The target is ribosomal protein S18-alanine N-acetyltransferase from Alteromonas, an enzyme that acetylates the N-terminal alanine of a ribosomal protein. Its site poses a mixed problem. Greasy and aromatic side chains want nonpolar partners, acidic ones want positive charge or hydrogen bonds, and exposed strand backbone wants a strand to pair with. A 69-residue minibinder must satisfy all three at once.

Structures and verdicts alike are computed, each verdict resting on a modeled interface score, not on a measurement. A design becomes the new parent sequence only if it is predicted to bind better.

Target sequence: MTADTYVLQTVAEQDIRAAYAIHKAAVTNHWSYSTFADCVSQPYTLLVSKSEIQVIGYAIILTVADEATLMDIALVPEMRGHGRGKILLHAVTDHCEKNGASSIWLEVRASNHVAQNLYHSFSFQTVEVRKNYYITGATKEDAVIMQRILKDTK

Starting binder, the first parent sequence: QDFAEFDAELTERFRAVLPHLPVAVQYVVKRFYERFLKSGDGSEELEKILEHLEKFFLNADRYPFANVI

This is the structural model for those sequences.
Amino acid sequence: MTADTYVLQTVAEQDIRAAYAIHKAAVTNHWSYSTFADCVSQPYTLLVSKSEIQVIGYAIILTVADEATLMDIALVPEMRGHGRGKILLHAVTDHCEKNGASSIWLEVRASNHVAQNLYHSFSFQTVEVRKNYYITGATKEDAVIMQRILKDTK
Amino acid sequence: QDFAEFDAELTERFRAVLPHLPVAVQYVVKRFYERFLKSGDGSEELEKILEHLEKFFLNADRYPFANVI
């Protein structure tokens, strides 16, 4: 199943629209289509994950000089937990390496242990825990800030 | 930090946008700005980055990210 999954960096308009639908479904305070679509251009990169002809996920990368941030990553619900996140994350790290990034940064909810475990398996390390960062109504949750070093530029 | 008077506008814009950025993005942008302060080069690139960040983050929620894999 995962053997037929692939990731594109150059995407057609219909693929951007399909990725946006995944974004809207996954995030309550989603971006407008115009803002999301701008992520196909510098300083952003939009990666689209497909199974056969169907878009099943996306990732958004922001690059500033030699530092990259994984801004967002999502799969359709039926594809989660089946190894396709690993394929997409590999494409993220490969893209950043090929473009000369020294490291990749991300942030993730403290309760999202699935994503954190995956990031740890890709050599991301926790740099900071920002207390009460995510606020949903009366509920507060910490953010875990993680970094993967790609090059030692010190 | 000694920089030319043209840097005052960029510095104020940087200070204004920074608290609206995701923390991971703050780490990246601070490092870029620090390099600009040391060299004085890259003001055009810094301005482009600030413009994009202002568009994305000053008028939107700070956390539109899914992380659902």

## Positions 21, 31, 64 and 69

What happens with L21E + R31L + P64T + I69F? In the binder, L21 (loop) only grazes the target's Y133, while R31 (helix 2) forms a salt bridge with E67. P64 (loop) rests on W31. I69, near the C-terminus, packs against I73, L75, G85, L118 and Y119, and its backbone bonds to that of G81.

Prediction: this design is expected to hurt binding badly. The model no longer places the binder with confidence, so no new contacts can be read. One likely factor is R31L, since leucine cannot pair with acidic E67.

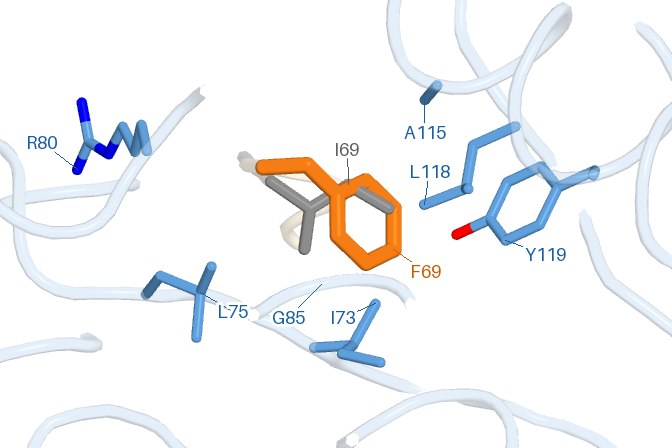
Binder substitution I69F near target residues I73, L75, L118 and Y119, with the old side chain gray, the new one orange and the target blue. In every panel, a dashed line is a polar contact in that particular model; the text follows the consensus of the predictions, so the two can differ.

## Positions 25, 45 and 49

Can the helices take V25R + E45L + I49S? Binder V25 (helix 2) packs on the target's L62, T69 and M71. In helix 3, E45 lightly touches A65, and I49 packs on P43 and V64.

Prediction: it is a far poorer predicted binder than the parent sequence. R25 keeps L62 and M71 but loses T69, L45 touches nothing steadily, and S49 only brushes V64. Polar side chains probably suit these greasy neighbors less well.

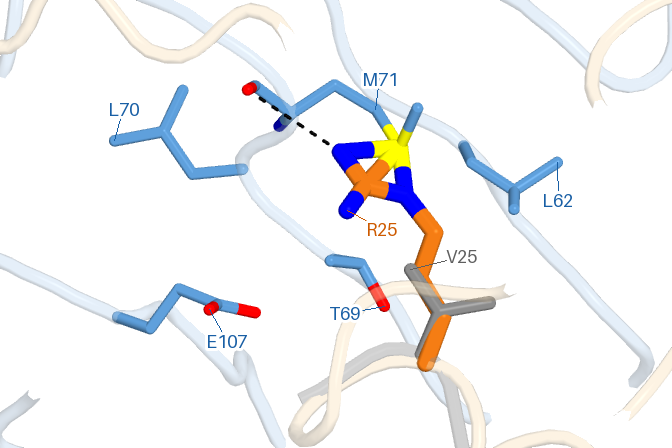
Binder substitution V25R beside target residues L62, T69 and M71.

## Positions 24, 53, 67 and 69

Consider A24V + L53A + N67Q + I69V. Binder A24 (helix 2) packs on W105 and L106, with a backbone hydrogen bond to E107. L53 (helix 3) grazes Y44 and L62. N67 (strand) hydrogen-bonds to Y119 and the backbone of E107, and I69 is unchanged from the start. Do these modest swaps matter?

Prediction: the design is inferior by the score. V24 gains packing on T69, E107 and I145 but loses its backbone bond; A53 has no steady contact; Q67 keeps its main bonds. V69 touches I73, A115 and L118, losing L75, G85 and Y119, perhaps because valine is smaller.

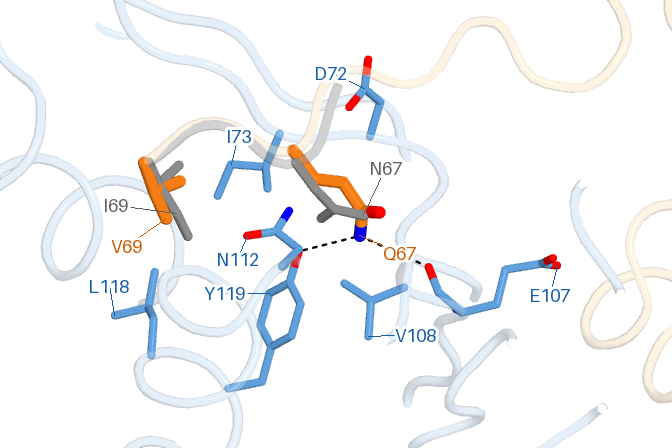
Binder substitutions I69V and N67Q near target residues I73, E107, L118 and Y119.

## Positions 61, 63 and 65

Next comes a loop design, D61G + Y63S + F65L. Binder D61 grazes the target's N29, Y63 grazes E107, Y133 and I135, and F65 packs on W31, M71 and D72. Does the loop need its two aromatic rings?

Prediction: no clear change is expected. G61 makes no steady contact, S63 now packs on W31, and L65 trades W31 and D72 for E107 while keeping M71. Leucine is still greasy, which may be enough beside M71.

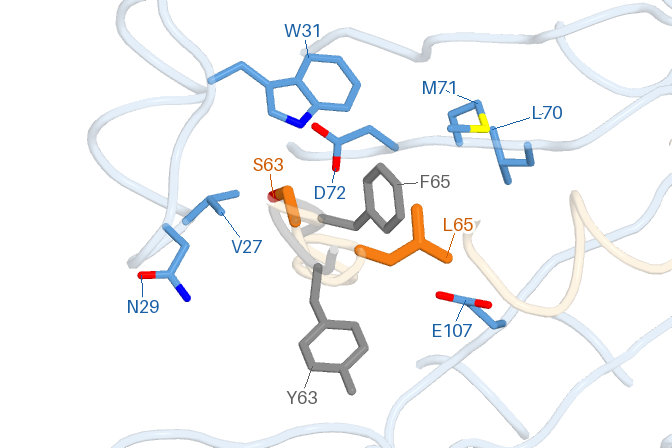
Binder substitutions F65L and Y63S near target residues W31, M71 and E107.

## Positions 28, 65 and 66

What if F65L returns with V28P + A66H? Binder V28 (helix 2) packs on the target's V64, E67 and W105. F65 packs as before, and A66 (strand) offers one backbone hydrogen bond to D72.

Prediction: this design is expected to help greatly, and all three substitutions enter the parent sequence. P28 keeps all its contacts, and L65 again meets M71 and E107. H66 packs on V27, W31 and D72, and its backbone pairs with M71 and I73. Histidine's ring probably offers W31 more than alanine could, but the gain belongs to the trio.

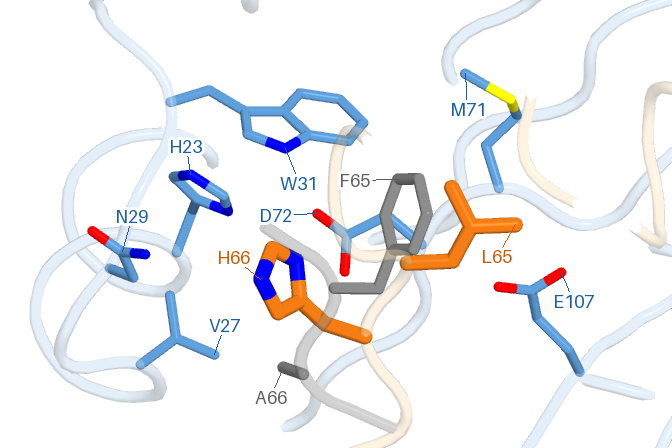
Binder substitutions A66H and F65L near target residues V27, W31, M71 and E107.

## Positions 23, 45 and 53

How does V23A + E45Q + L53Y fare? Binder V23, at the start of helix 2, bonds through its backbone to the target's E107 and Y133 and packs on R130, Y133 and I145. E45 and L53 (helix 3) only graze A65 and L62.

Prediction: it is predicted to bind much worse. A23 keeps every listed contact, Q45 has none, and Y53 now packs on L62. Elsewhere, P28, V29 and I49 all lose V64. The contacts do not show which substitution is to blame, though a bulkier Y53 might disturb its surroundings.

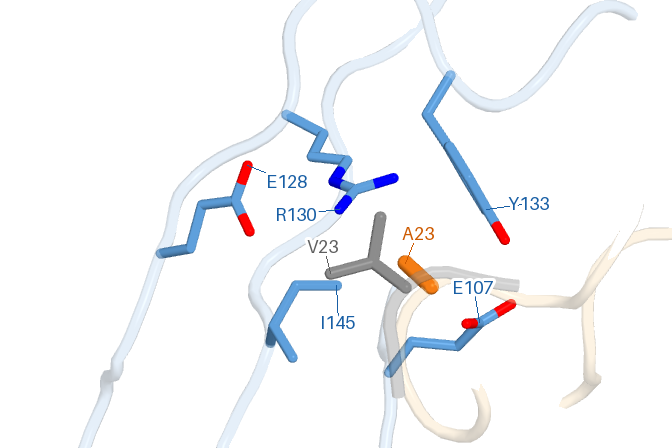
Binder substitution V23A near target residues E107, R130, Y133 and I145.

## Positions 24, 25 and 27

Three neighbors in helix 2 change in A24D + V25L + Y27R. Binder A24 packs on the target's W105, L106 and E107, with backbone bonds to T69 and E107. V25 packs on L62 and T69, and Y27 packs on W105 and I145 and hydrogen-bonds to E128. Will the helix stay put?

Prediction: the design is far inferior by the score, and its placement is too uncertain to yield contacts. D24 would bring negative charge near acidic E107, a plausible source of repulsion.

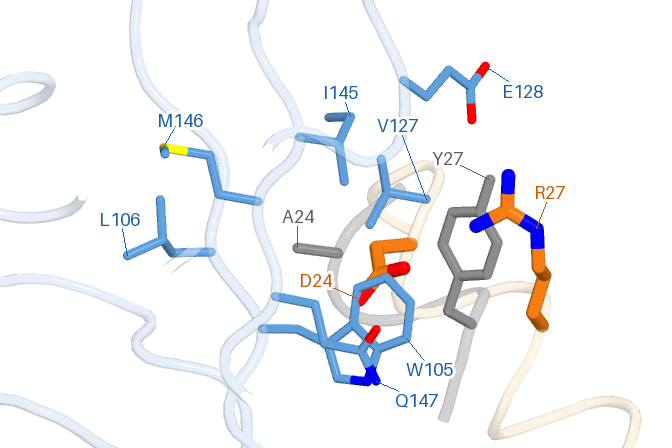
Binder substitutions A24D and Y27R laid onto the earlier design's pose, near target residues W105, L106, E128 and I145.

## Positions 22, 23 and 35

Would P22L + V23M + R35N be gentler? Binder P22 (loop) grazes the target's E107 and Y133, V23 holds the contacts already described, and R35 (helix 2) forms a salt bridge with D66.

Prediction: a much poorer predicted binder results, again without a trustworthy placement. Methionine's longer, more flexible side chain may fit less well than valine, but nothing here isolates it.

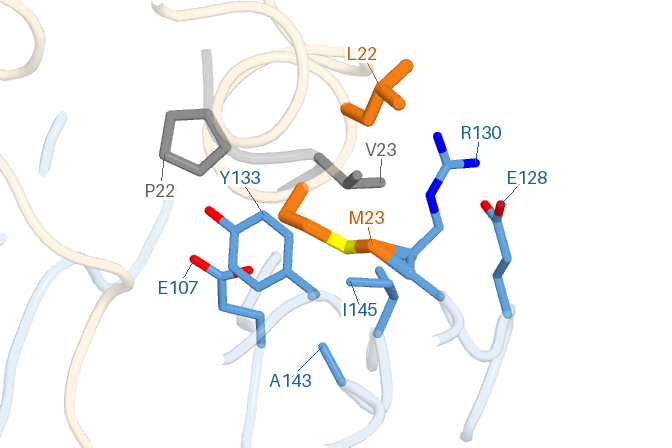
Binder substitutions V23M and P22L near target residues E107, R130, Y133 and I145.

## Positions 60, 62, 63 and 68

Now A60D + R62V + Y63D + V68S. Binder A60 (end of helix 3) touches nothing. In the loop, R62 packs on the target's Y133 and bonds to its backbone, while Y63 packs on W31. V68 (strand) pairs with the backbones of I73 and L75 and packs on A26, A74 and R80. Is it wise to give up so much bulk?

Prediction: this design is expected to help, and all four substitutions carry forward. D60 hydrogen-bonds to S32 and T35, V62 packs on W31, and D63 bonds to N29. S68 keeps its strand pairing and adds a backbone bond to R80. The new polar partners may explain the gain, shared among the four.

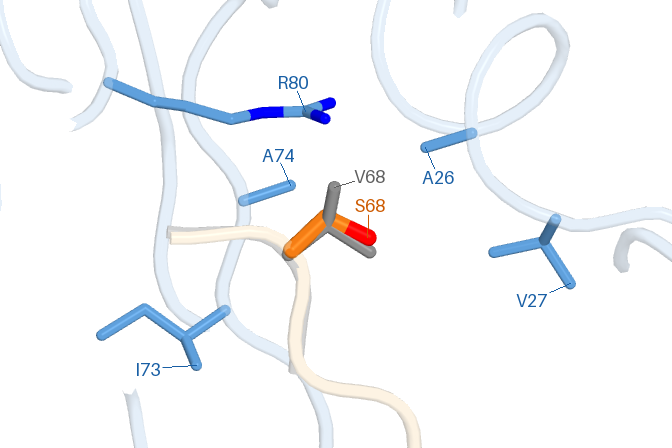
Binder substitution V68S near target residues A26, I73, A74 and R80.

## Positions 31, 49 and 52

Could R31Q + I49R + H52Y improve the helices? Binder R31 has its salt bridge with the target's E67 and packs on W105. I49 packs on P43 and V64, and H52 (helix 3) packs on P43.

Prediction: it is predicted to bind far worse. Q31 merely grazes E67 and W105, R49 grazes V64 and A65, and Y52 keeps P43. Neutral glutamine cannot replace the salt bridge, which probably contributes.

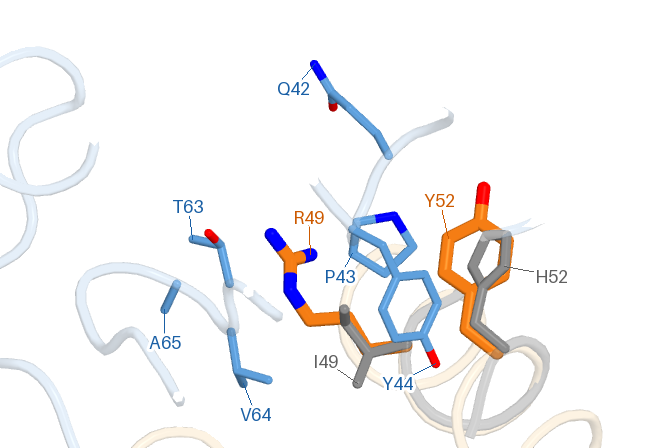
Binder substitutions I49R and H52Y near target residues P43, V64 and A65.

## Positions 27, 31 and 35

What does helix 2 lose with Y27F + R31K + R35Y? Binder Y27 packs on the target's W105 and I145 and hydrogen-bonds to E128; R31 pairs with E67, and R35 with D66.

Prediction: binding is expected to stay about level. F27 keeps only W105, K31 forms salt bridges with both D66 and E67, and Y35 has no steady contact. Lysine preserves the positive charge at 31, which may offset the losses.

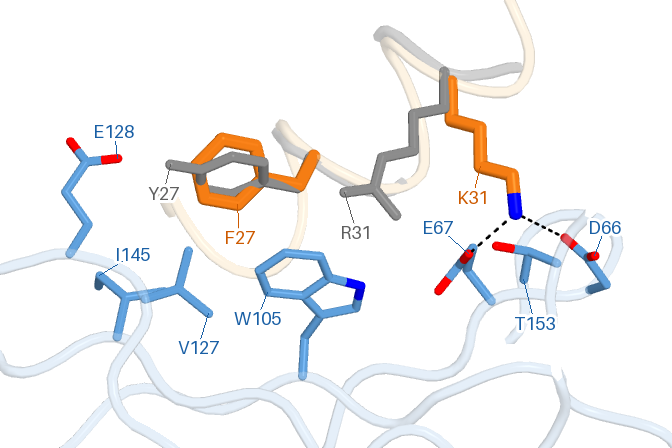
Binder substitutions Y27F and R31K near target residues D66, E67, W105 and E128.

## Positions 35, 61 and 64

Suppose R35Y comes with D61G + P64K. Binder R35 still pairs with the target's D66, D61 has a backbone hydrogen bond to N29, and P64 packs on Y133 and Y134.

Prediction: the design is superior by the score, and all three substitutions join the parent sequence. Y35 and G61 make no steady contact, and D63 loses N29. K64 keeps both tyrosines, and D60 now packs on T35 although it sits near like-charged D38. The contacts list more losses than gains, so the reason stays open.

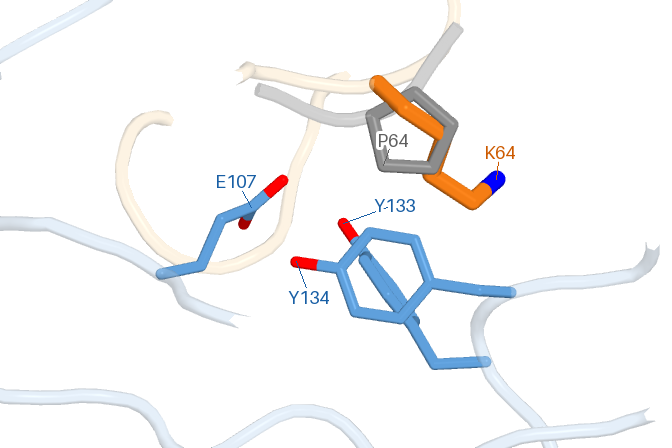
Binder substitution P64K near target residues E107, Y133 and Y134.

## Positions 23, 62, 66 and 68

Two prolines appear in V23P + V62P + H66Q + S68D. Binder V23 still has its backbone bonds to the target's E107 and Y133, V62 packs on W31, H66 packs on V27 and W31 while pairing with M71 and I73, and S68 pairs with I73 and L75. Does the backbone care?

Prediction: this is a poorer predicted binder. P23 keeps its packing but loses both backbone bonds, likely because proline has no backbone N-H. P62 and Q66 keep their contacts, and D68 even gains a salt bridge with R80.

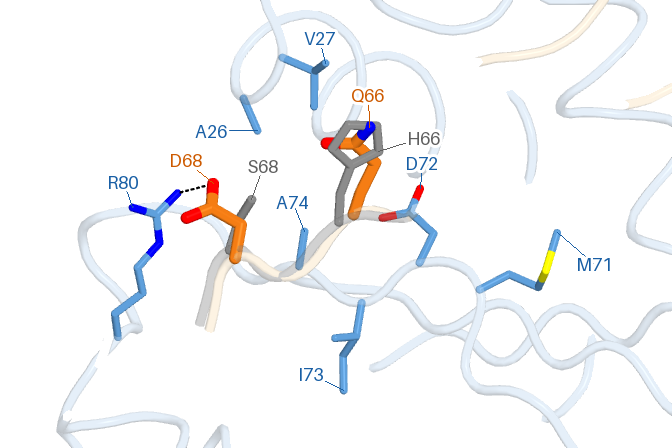
Binder substitutions H66Q and S68D near target residues W31 neighbor V27, M71, I73 and R80.

## Positions 28, 52 and 56

How much rides on F56 in P28L + H52T + F56K? Binder F56 (helix 3) packs on the target's W31, T35, C39, Y44 and M71. P28 packs on V64, E67 and W105, and H52 on P43.

Prediction: the design is expected to hurt binding. L28 trades W105 for L62 and A68, and T52 adds Y44. K56 bonds to the backbone of T35 but loses W31 and M71, perhaps because lysine has no aromatic ring.

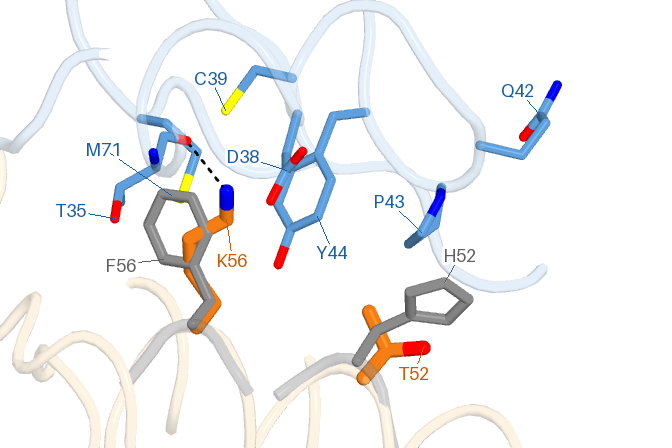
Binder substitutions F56K and H52T near target residues T35, C39, P43 and Y44.

## Positions 23, 29 and 67

Can greasier choices, V23I + V29M + N67L, do the same work? Binder V29 (helix 2) packs on the target's V64. N67 packs on I73, V108 and Y119 and hydrogen-bonds to Y119 and the backbone of E107.

Prediction: hardly any difference is expected. I23 and M29 keep their contacts. L67 gives up both hydrogen bonds but packs on L70, D72, I73, L106 and Y119, and this greasy contact may compensate. H66 loses its strand pairing.

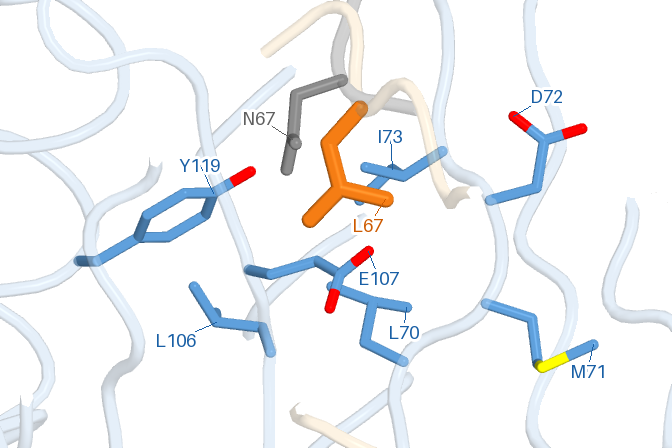
Binder substitution N67L near target residues L70, I73, L106 and Y119.

## Positions 27, 52 and 65

Is any ring good enough at 27? The design is Y27H + H52Q + L65F. Binder Y27 packs on the target's W105 and I145 and bonds to E128, H52 packs on P43, and L65 packs on M71 and E107 with a backbone bond to E107.

Prediction: it is predicted to bind far worse. H27 keeps only W105, Q52 keeps P43, and F65 adds T69 but loses its backbone bond. F27 also kept only W105 in a design that held level, so histidine's greater polarity may be what hurts.

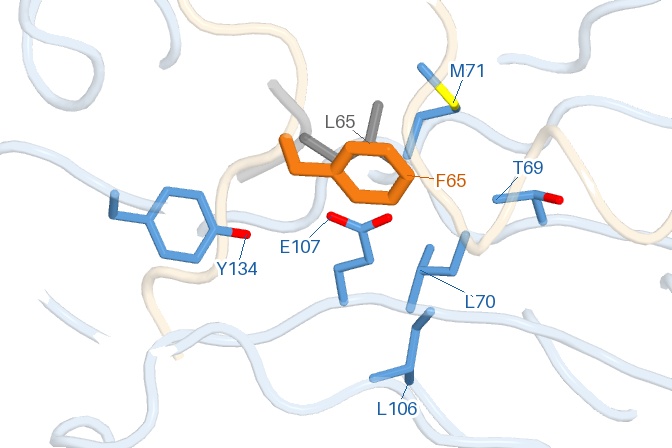
Binder substitution L65F near target residues T69, M71 and E107.

## Positions 24, 31, 56 and 57

What do extra hydroxyls and bulk do in A24Y + R31Q + F56Y + F57Y? Binder A24 and F56 hold the contacts described above, R31 pairs with the target's E67, and F57 (helix 3) packs on M71.

Prediction: the design is greatly inferior by the score, with no reliable placement. Tyrosine is far larger than alanine and may not fit at 24, though R31Q also removes a charge.

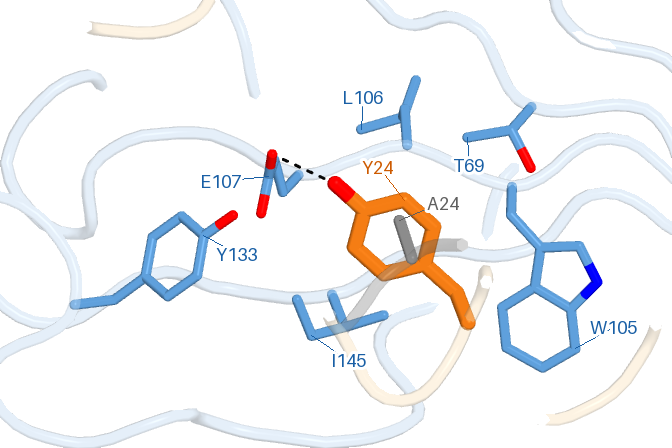
Binder substitution A24Y near target residues T69, W105, E107 and I145.

## Positions 24, 28, 49 and 57

Finally, A24V + P28N + I49V + F57W. Binder A24, P28 and F57 hold their earlier contacts, and I49 packs on the target's P43 and V64. Are these small enough steps?

Prediction: a far poorer predicted binder emerges. V24 loses its backbone bond to T69, and V49 only grazes V64. W57 keeps M71. N28 gains a hydrogen bond to T69 but loses V64 and W105, perhaps because asparagine is too polar for them.

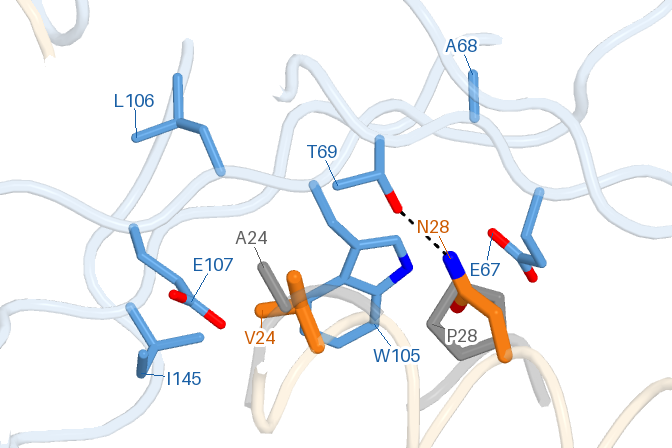
Binder substitutions A24V and P28N near target residues E67, T69, W105 and E107.

## The best design

The overall best is the design that added R35Y + D61G + P64K. It also carries V28P, F65L, A66H, A60D, R62V, Y63D and V68S, and is predicted to bind far better than the start, with a confident modeled interface.

Final binder: QDFAEFDAELTERFRAVLPHLPVAVQYPVKRFYEYFLKSGDGSEELEKILEHLEKFFLNDGVDKLHNSI

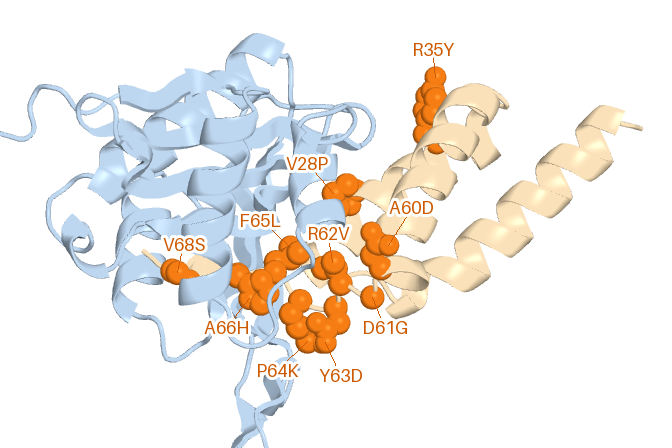
The whole final complex, target pale blue and binder pale orange, with side chains that differ from the start as orange spheres.

## What this target wants from a binder

Substitutions came in groups, so these lessons are leanings. In helix 2, the predictions favor small alanine at 24, beside W105 and E107; valine, aspartate and tyrosine all appear in poorer designs. At 23 they favor a branched, greasy residue that leaves the backbone free to bond with E107 and Y133. Position 27 leans toward tyrosine or phenylalanine against W105, and 31 toward arginine or lysine to pair with E67. Proline suits 28, while the salt bridge from 35 to D66 seems dispensable.

In helix 3, the predictions favor isoleucine at 49 against P43 and V64, and phenylalanine at 56 among W31, Y44 and M71. At the C-terminal end, they favor leucine at 65, and histidine at 66 and serine at 68 in a strand paired with M71, I73 and L75. Position 67 seems to accept asparagine or leucine, and 69 leans toward isoleucine.

What to avoid, on these predictions, is polar side chains against the greasy patches, negative charge near E107, and loss of the positive charge facing E67.